Side-chain changes in an antibody Fv directed at a Sphingomonadales (2Fe-2S)-binding protein

An arginine projecting from a target helix marks the centre of this site, where both antibody chains meet it. The target is a (2Fe-2S)-binding protein from Sphingomonadales, possibly a single domain of it, and the binder is an Fv. All structures and binding effects described here are computed, and none is measured.

Target sequence: MTHQSTIESFVAERRLRPICDACVGDYLGLRPEQVAAAANRMARQHALRRFEGRCSGCCTTRIVVEAPLP

Starting Fv: VH: QVQLVQSGAEVKKPGASVKVSCRASGYTFTDDDIHWVRQAPGQGLEWMGWSFPEDGSTNYTQKFQGRVTLTTDTSINTAYMELSRLRPDDTAVYYCAREAFGPEGWPLLDPWGQGTLVTVSS VL: QSVLTQPPSASGSPGQSVTISCTGTSNEFGSYNSVSWYQHHPGKAPKLMIYEVSKRPSGVPDRFSGSKSGNTASLTVSGLQAEDEADYYCNSFIDTSVSVFGGGTKLTVL

Structure prediction before any mutation:
């Protein structure tokens, strides 16, 4: 859980711009698998949205995360 | 080197409870859900639920809601499954498994514990 | 609730190939690419053979392969060996939270 709050803050700062686990990991110095575990949990808690979409970082379609709608 | 080691076989009478332990090593115990899956004789694998060691949250399949309690003790890296009001058809091998994620972000179960046989008979 | 359907049995001769199917609905496969396959020998722990539809964990031979088309996932075991005789289960997660197993397929090597 040491990384969850850092990921949450990063995703919140991006507002409604979805970003994939790999790009989050590149920015935060985490492996994609670490991001995935934390992001999946936050999605279960409704602290972020997790879905298949176009990544705003690498522009490929994959699993992305986004802040919840206001 | 991730390993889950379960407690030994149990024999119980109908109406009793059983508590199976699952000791984790080789990873940060609080990072990942622990799932419980059982297999009755001649049957397939049946998912029971998961617990999250960090905050104690759980999710149970409806079939076991009210009879199963999943807990963890982070001081000894151990997850527990307790099943109450046992019936003979609860005779099964009970497995714990760690939830992990692949590089595309989808969940999977790896590794599994060796299994614990619980026999419920009069 | 949703059920993953597998044939109850499959068989092949040593050196041949066998494909085991796993059919769900869009509810079970609504989580894109969460399909896994587990090999289970009686008396042992289940072993992960395939995850994310087609990926193999380290140590699993490349004669095990997976695919998915529509609502049907497939496990193919080529070059059958006696040790491949086991029960095989497909698995998926609904909404990445609830795990669902198929009924299992008993693979016999003739």

Numbering is sequential along each chain, and binder residues are marked VH or VL. The central arginine, target R44, shares its helix with E33, A36, A37, N40 and R41, while target R50, E52, R62 and I63 lie on nearby strands. Initially, VH D33 forms salt bridges with target R41 and R44, and VH E99 with R44. VH W50 rests against target R44, and VL T96 hydrogen-bonds to N40 and R44. Each variant is made from, and compared with, the best design so far, called the reference.

VH F52W with VH F101W is predicted to weaken binding. In the reference, VH F52 in CDR-H2 lies against target R41, and VH F101 in CDR-H3 covers target A36, A37 and N40. The variant has no reliable pose. Either larger ring might crowd the helix, but their effects cannot be separated here.

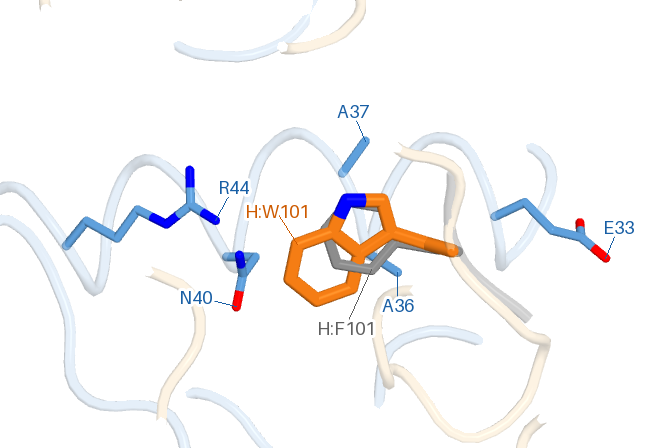
VH F101W near target A36, A37 and N40, with the variant overlaid on the reference pose; in the close-ups, old side chains are gray, new ones orange and target residues blue. Throughout, dashed lines are the polar contacts of just the one model drawn; the text counts only contacts that most of the models share.

With VH P107Q and VL T96V, predicted binding is stronger. VH P107 in CDR-H3 has no consistent contact, whereas glutamine hydrogen-bonds to target N40. In CDR-L3, valine gives up the threonine side-chain bond to N40, keeps the backbone bonds, and packs against target N40, A43 and R44. Glutamine may take over the polar role while valine adds nonpolar contact. Both changes enter the reference.

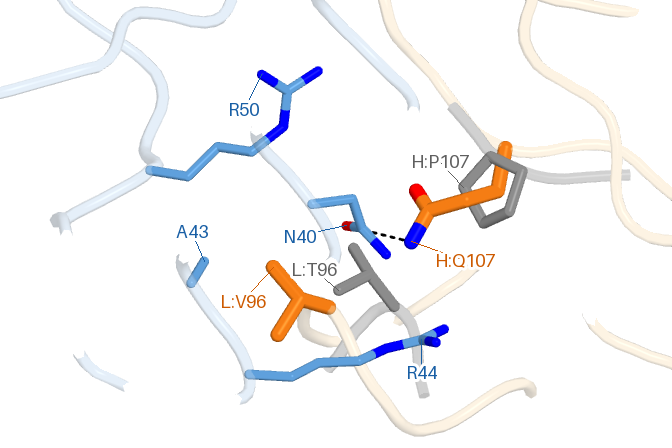
VL T96V and VH P107Q with target N40, A43, R44 and R50.

Combining VH E104T and VH G105S makes predicted binding much weaker. Beforehand, VH E104 only grazes target I63, and the VH G105 backbone hydrogen-bonds to target R50. No dependable pose emerges afterwards. This stretch of CDR-H3 may need the backbone freedom of glycine, although the threonine could also be responsible.

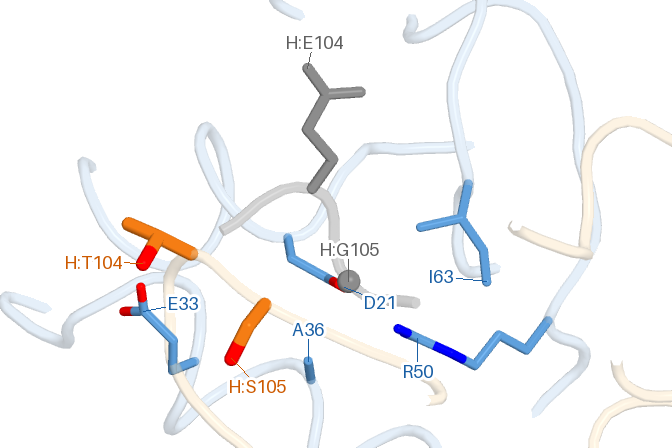
VH G105S and VH E104T near target R50 and I63, with the variant overlaid on the reference pose.

VH D32F, in CDR-H1, is predicted to strengthen binding. The aspartate has no steady partner, but the phenyl ring lies on target E33 and A37. The likely benefit is that it covers a small nonpolar patch and removes a negative charge near the target glutamate. VH E104 also gains a backbone-to-backbone hydrogen bond with target I63. This variant becomes the reference.

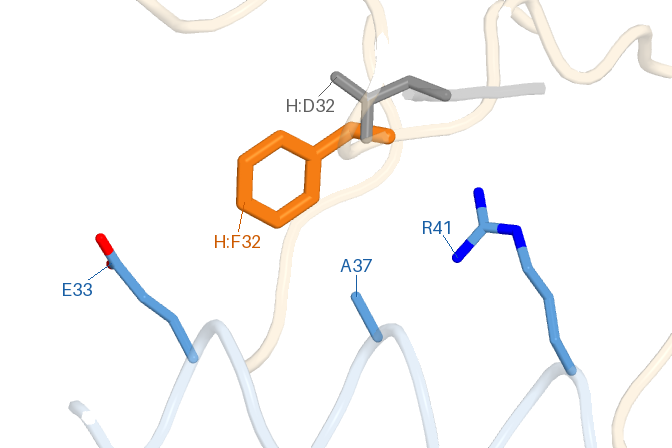
VH D32F with target E33, A37 and R41.

For VH D33R with VL S97A, predicted binding is much weaker. VH D33 forms a salt bridge with target R44 in the reference, while VL S97 merely brushes that arginine. The variant cannot be placed with confidence. Turning an ion pair into a meeting of positive charges is the likelier cause, though it is not tested alone.

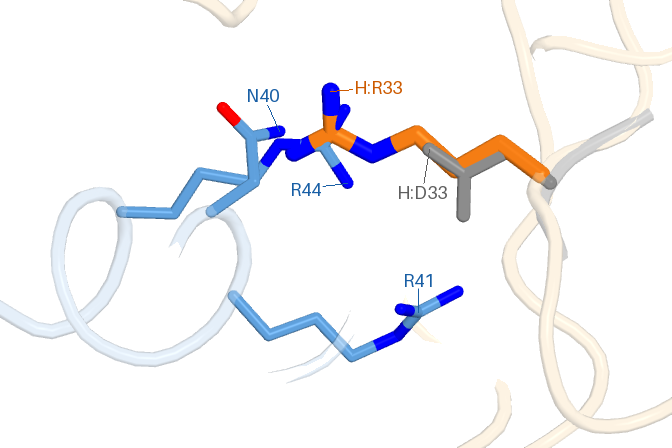
VH D33R near target N40, R41 and R44, with the variant overlaid on the reference pose.

VH W106Y gives stronger predicted binding. Both CDR-H3 rings pack against target E52 and I63, but tyrosine adds a hydrogen bond to E52. Its hydroxyl seems well suited to a strand surface that sets a carboxylate beside a nonpolar side chain. The gain comes despite lost hydrogen bonds from VH D31 to target R41 and from VH Q107 and VL V96 to target N40. Tyrosine is carried forward.

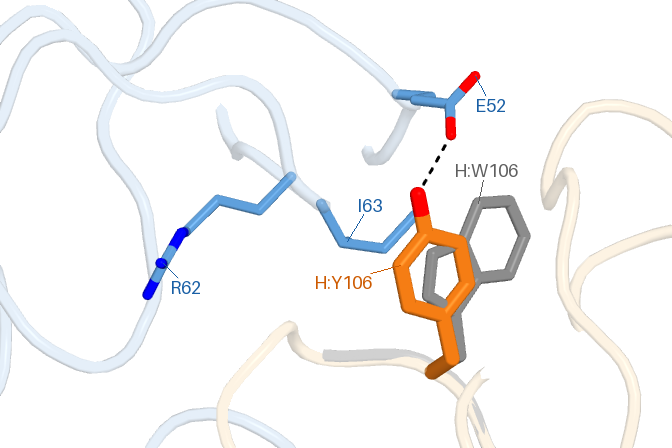
VH W106Y with target E52, R62 and I63.

Together, VH E99Y and VH E104V are predicted to weaken binding greatly. In this reference, VH E99 is only marginally in contact with target N40 and R44, while VH E104 lies along target R62 and bonds to the I63 backbone. The variant yields no trustworthy pose. Valine may be too short to follow R62, or tyrosine too bulky near R44.

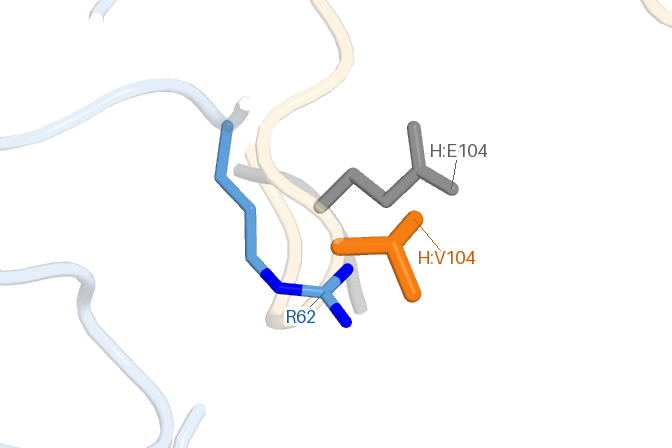
VH E104V beside target R62.

Predicted binding is much weaker with VH Y106V. Valine loses the hydrogen bond and packing with target E52 and scarcely reaches I63. VH E104 also loses its hold on target R62 and I63, and renewed contact between VL V96 and target N40 does not compensate. The ring therefore appears to help seat the loop on the strands.

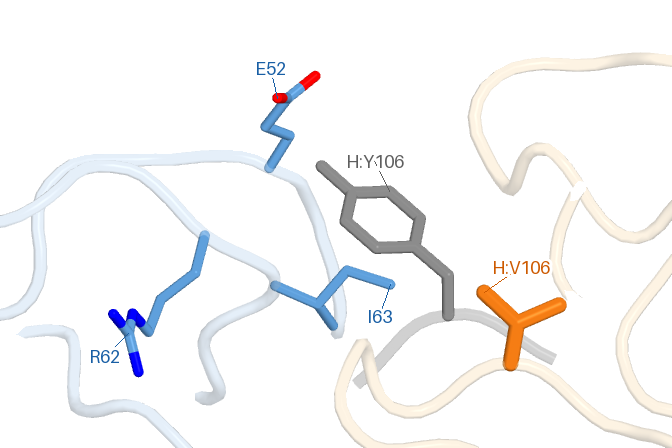
VH Y106V with target E52, R62 and I63.

VH F101W alone leaves predicted binding about the same. Phenylalanine covers target A36 and N40, and tryptophan extends this to A37, which VH F32 ceases to contact. VH E54 meanwhile settles against target R41. The two rings seem largely to trade surface, and the reference stands. This tolerance points to VH F52W as the difficulty in the first variant, although the background differs.

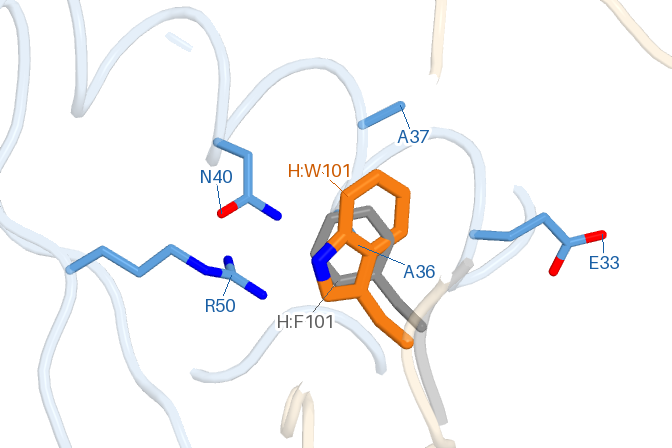
VH F101W with target A36, A37 and N40.

The pairing of VH F101E and VL V96T is predicted to weaken binding sharply. VH F101 had covered target A36 and N40, whereas VL V96 has no steady contact in this reference. No credible pose is found for the variant. A carboxylate is a poor match for an alanine-rich helix face, which makes the glutamate the more plausible cause.

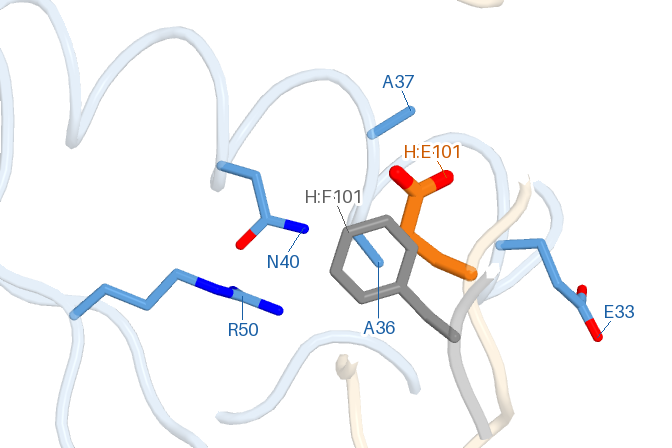
VH F101E with target E33, A36, A37 and N40.

With VH E99L and VH G105P, predicted binding is again much weaker. Leucine, like the glutamate, hardly meets target N40 and R44. Proline packs against target D21, A36 and I63, but the glycine's backbone bond to R50 disappears, as does the packing of VH Y106 on target E52. VL V96 regains its backbone bond to target N40. Proline may distort the loop at a cost that its new contacts cannot repay, though the leucine may contribute.

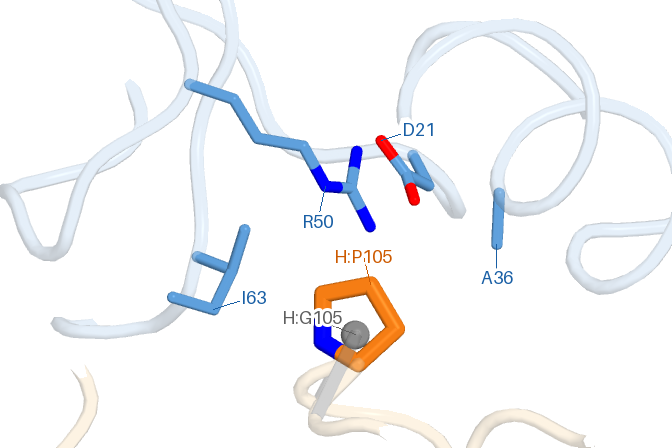
VH G105P with target D21, A36, R50 and I63.

VH Y106H with VL Y32F has little effect on predicted binding. Histidine keeps the contact with target I63 but lets go of E52. In CDR-L1, the tyrosine packs only on target I63, while phenylalanine also reaches R50 and F51, and VL V96 returns to target N40. Gains on VL may offset the loss on VH. Neither change is kept.

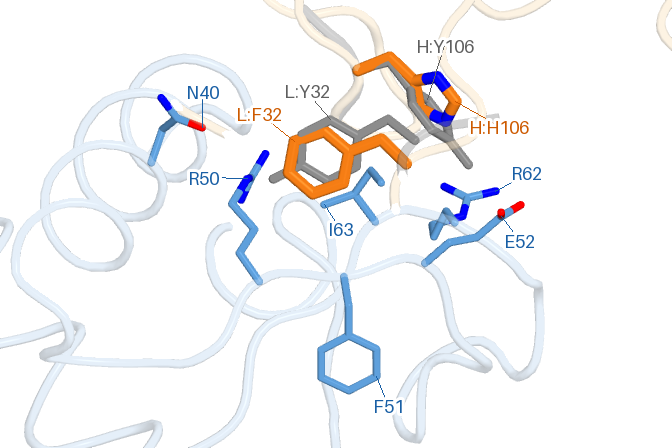
VL Y32F and VH Y106H with target R50, F51, E52 and I63.

After VL N33S, predicted binding is essentially unchanged. The CDR-L1 asparagine only skims target E52, whereas serine hydrogen-bonds to it through both backbone and side chain. The contacts do not explain why this brings no gain, and the reference keeps asparagine.

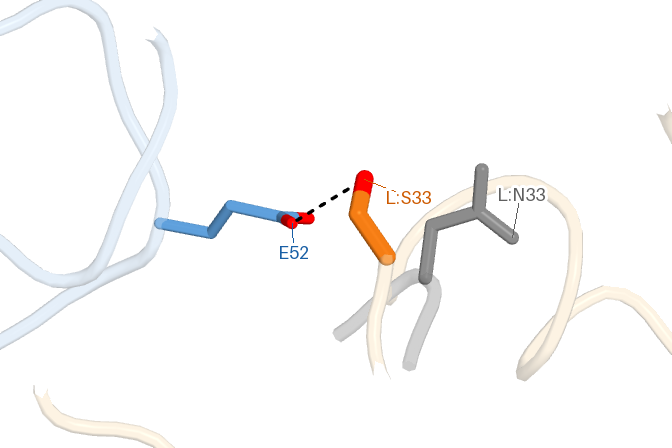
VL N33S beside target E52, with the reference binder overlaid on the variant's pose.

VH F101L is predicted to weaken binding substantially. Leucine still touches target A36 but loses N40, and the backbone bond from VH G105 to target R50 is also lost. Since tryptophan is tolerated here, the position seems to need a broad aromatic face, with hydrophobicity alone being insufficient.

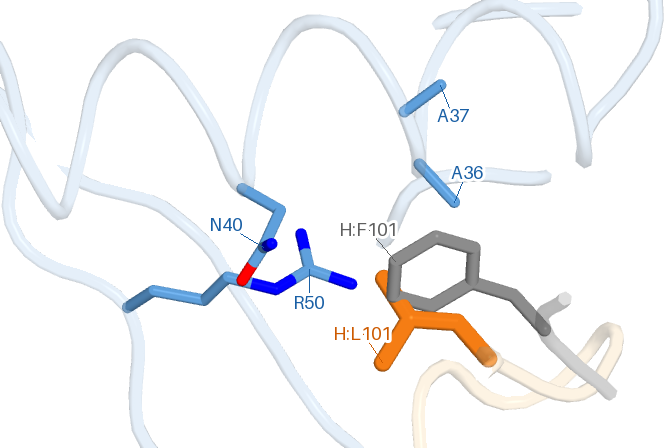
VH F101L with target A36, A37, N40 and R50.

When VH F52D accompanies VH E99R, predicted binding is stronger. VH F52 by now has only a glancing contact with target R41, whereas aspartate forms salt bridges with R41 and R44. Nearby, VH T30 gains a backbone bond to target R41, VH E54 packs on it, and VH D55 hydrogen-bonds to target Q45. VH R99 replaces a marginal contact with a positive charge close to target R44, which would ordinarily be unfavorable. The aspartate is thus the more natural explanation, but neither change is isolated. Both pass into the reference.

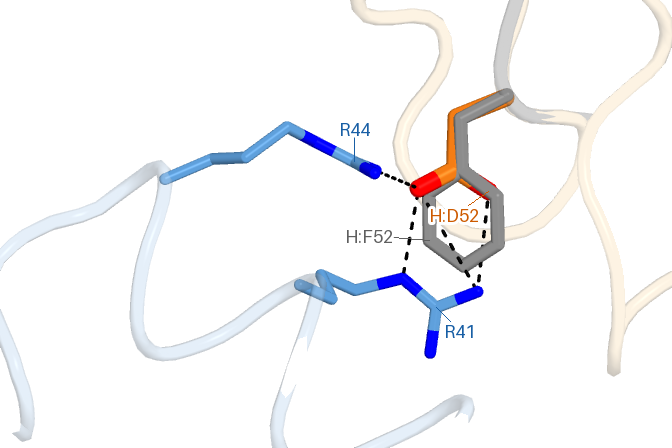
VH F52D with target R41 and R44.

VH Y106D results in weaker predicted binding. Tyrosine here packs against target E52, R62 and I63 and hydrogen-bonds to E52, while aspartate retains only a faint contact with I63. VH R99 gains a hydrogen bond to target N40, but the variant is not kept. Like valine, aspartate probably lacks the reach of a ring, and its charge is ill suited to target E52.

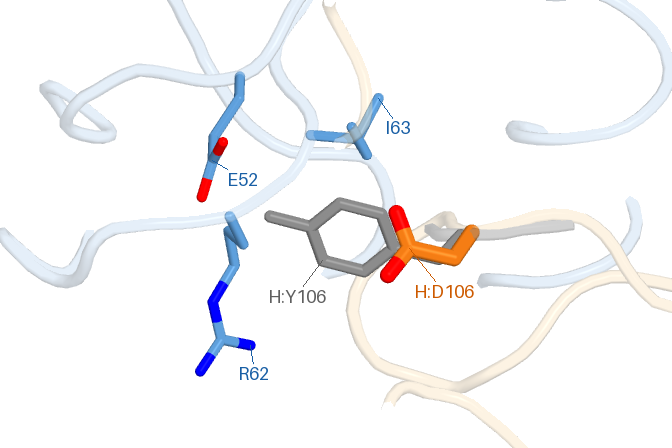
VH Y106D with target E52, R62 and I63.

VH F32I makes no appreciable difference to predicted binding. Isoleucine keeps target A37 covered but loses E33, while VH R99 and VH Q107 pick up contacts with target N40. A nonpolar side chain over A37 may be sufficient here. The reference retains phenylalanine.

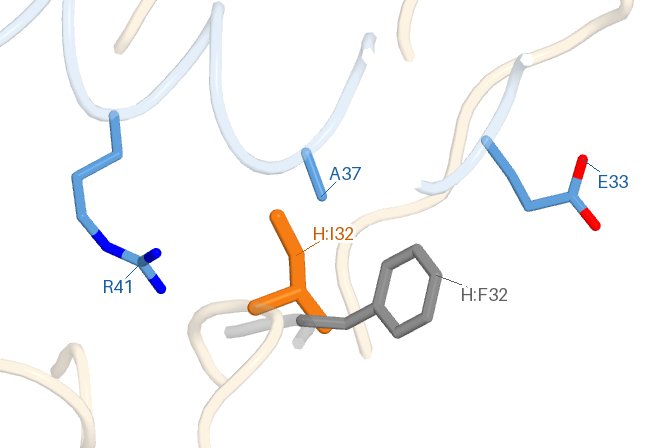
VH F32I with target E33, A37 and R41.

The best design overall carries VH D32F, F52D, E99R, W106Y and P107Q, together with VL T96V. Its predicted binding is much stronger than that of the starting Fv, and its interface is modelled with confidence.

Final Fv: VH: QVQLVQSGAEVKKPGASVKVSCRASGYTFTDFDIHWVRQAPGQGLEWMGWSDPEDGSTNYTQKFQGRVTLTTDTSINTAYMELSRLRPDDTAVYYCARRAFGPEGYQLLDPWGQGTLVTVSS VL: QSVLTQPPSASGSPGQSVTISCTGTSNEFGSYNSVSWYQHHPGKAPKLMIYEVSKRPSGVPDRFSGSKSGNTASLTVSGLQAEDEADYYCNSFIDVSVSVFGGGTKLTVL

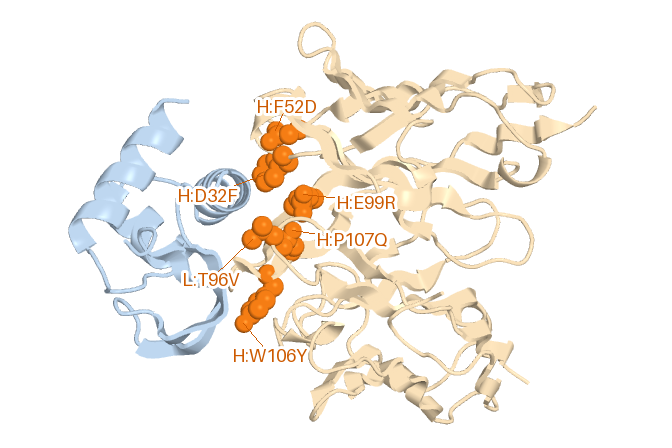
The final complex, with the target pale blue, the binder pale orange and side chains that differ from the start as orange spheres.

The predictions favor a binder that meets each part of this site with different chemistry. Target R41 and R44 are served by short acidic side chains at VH 33 and 52, with VH W50 and VL V96 packed against R44. The helix face around target A36, A37 and N40 calls for an aromatic ring at VH 101 and a nonpolar residue, phenylalanine or isoleucine, at VH 32. On the strands, target E52, R62 and I63 favor a ring at VH 106, with tyrosine preferred to tryptophan. VH E104 and G105 supply backbone bonds to target I63 and R50 and are best retained, although changes to them are tested only in pairs.

The clearest changes to avoid are leucine at VH 101 and valine or aspartate at VH 106. Paired variants also caution against arginine at VH 33, tryptophan at VH 52 and glutamate at VH 101. Arginine at VH 99 is accommodated beside target R44, but nothing shows that it helps by itself.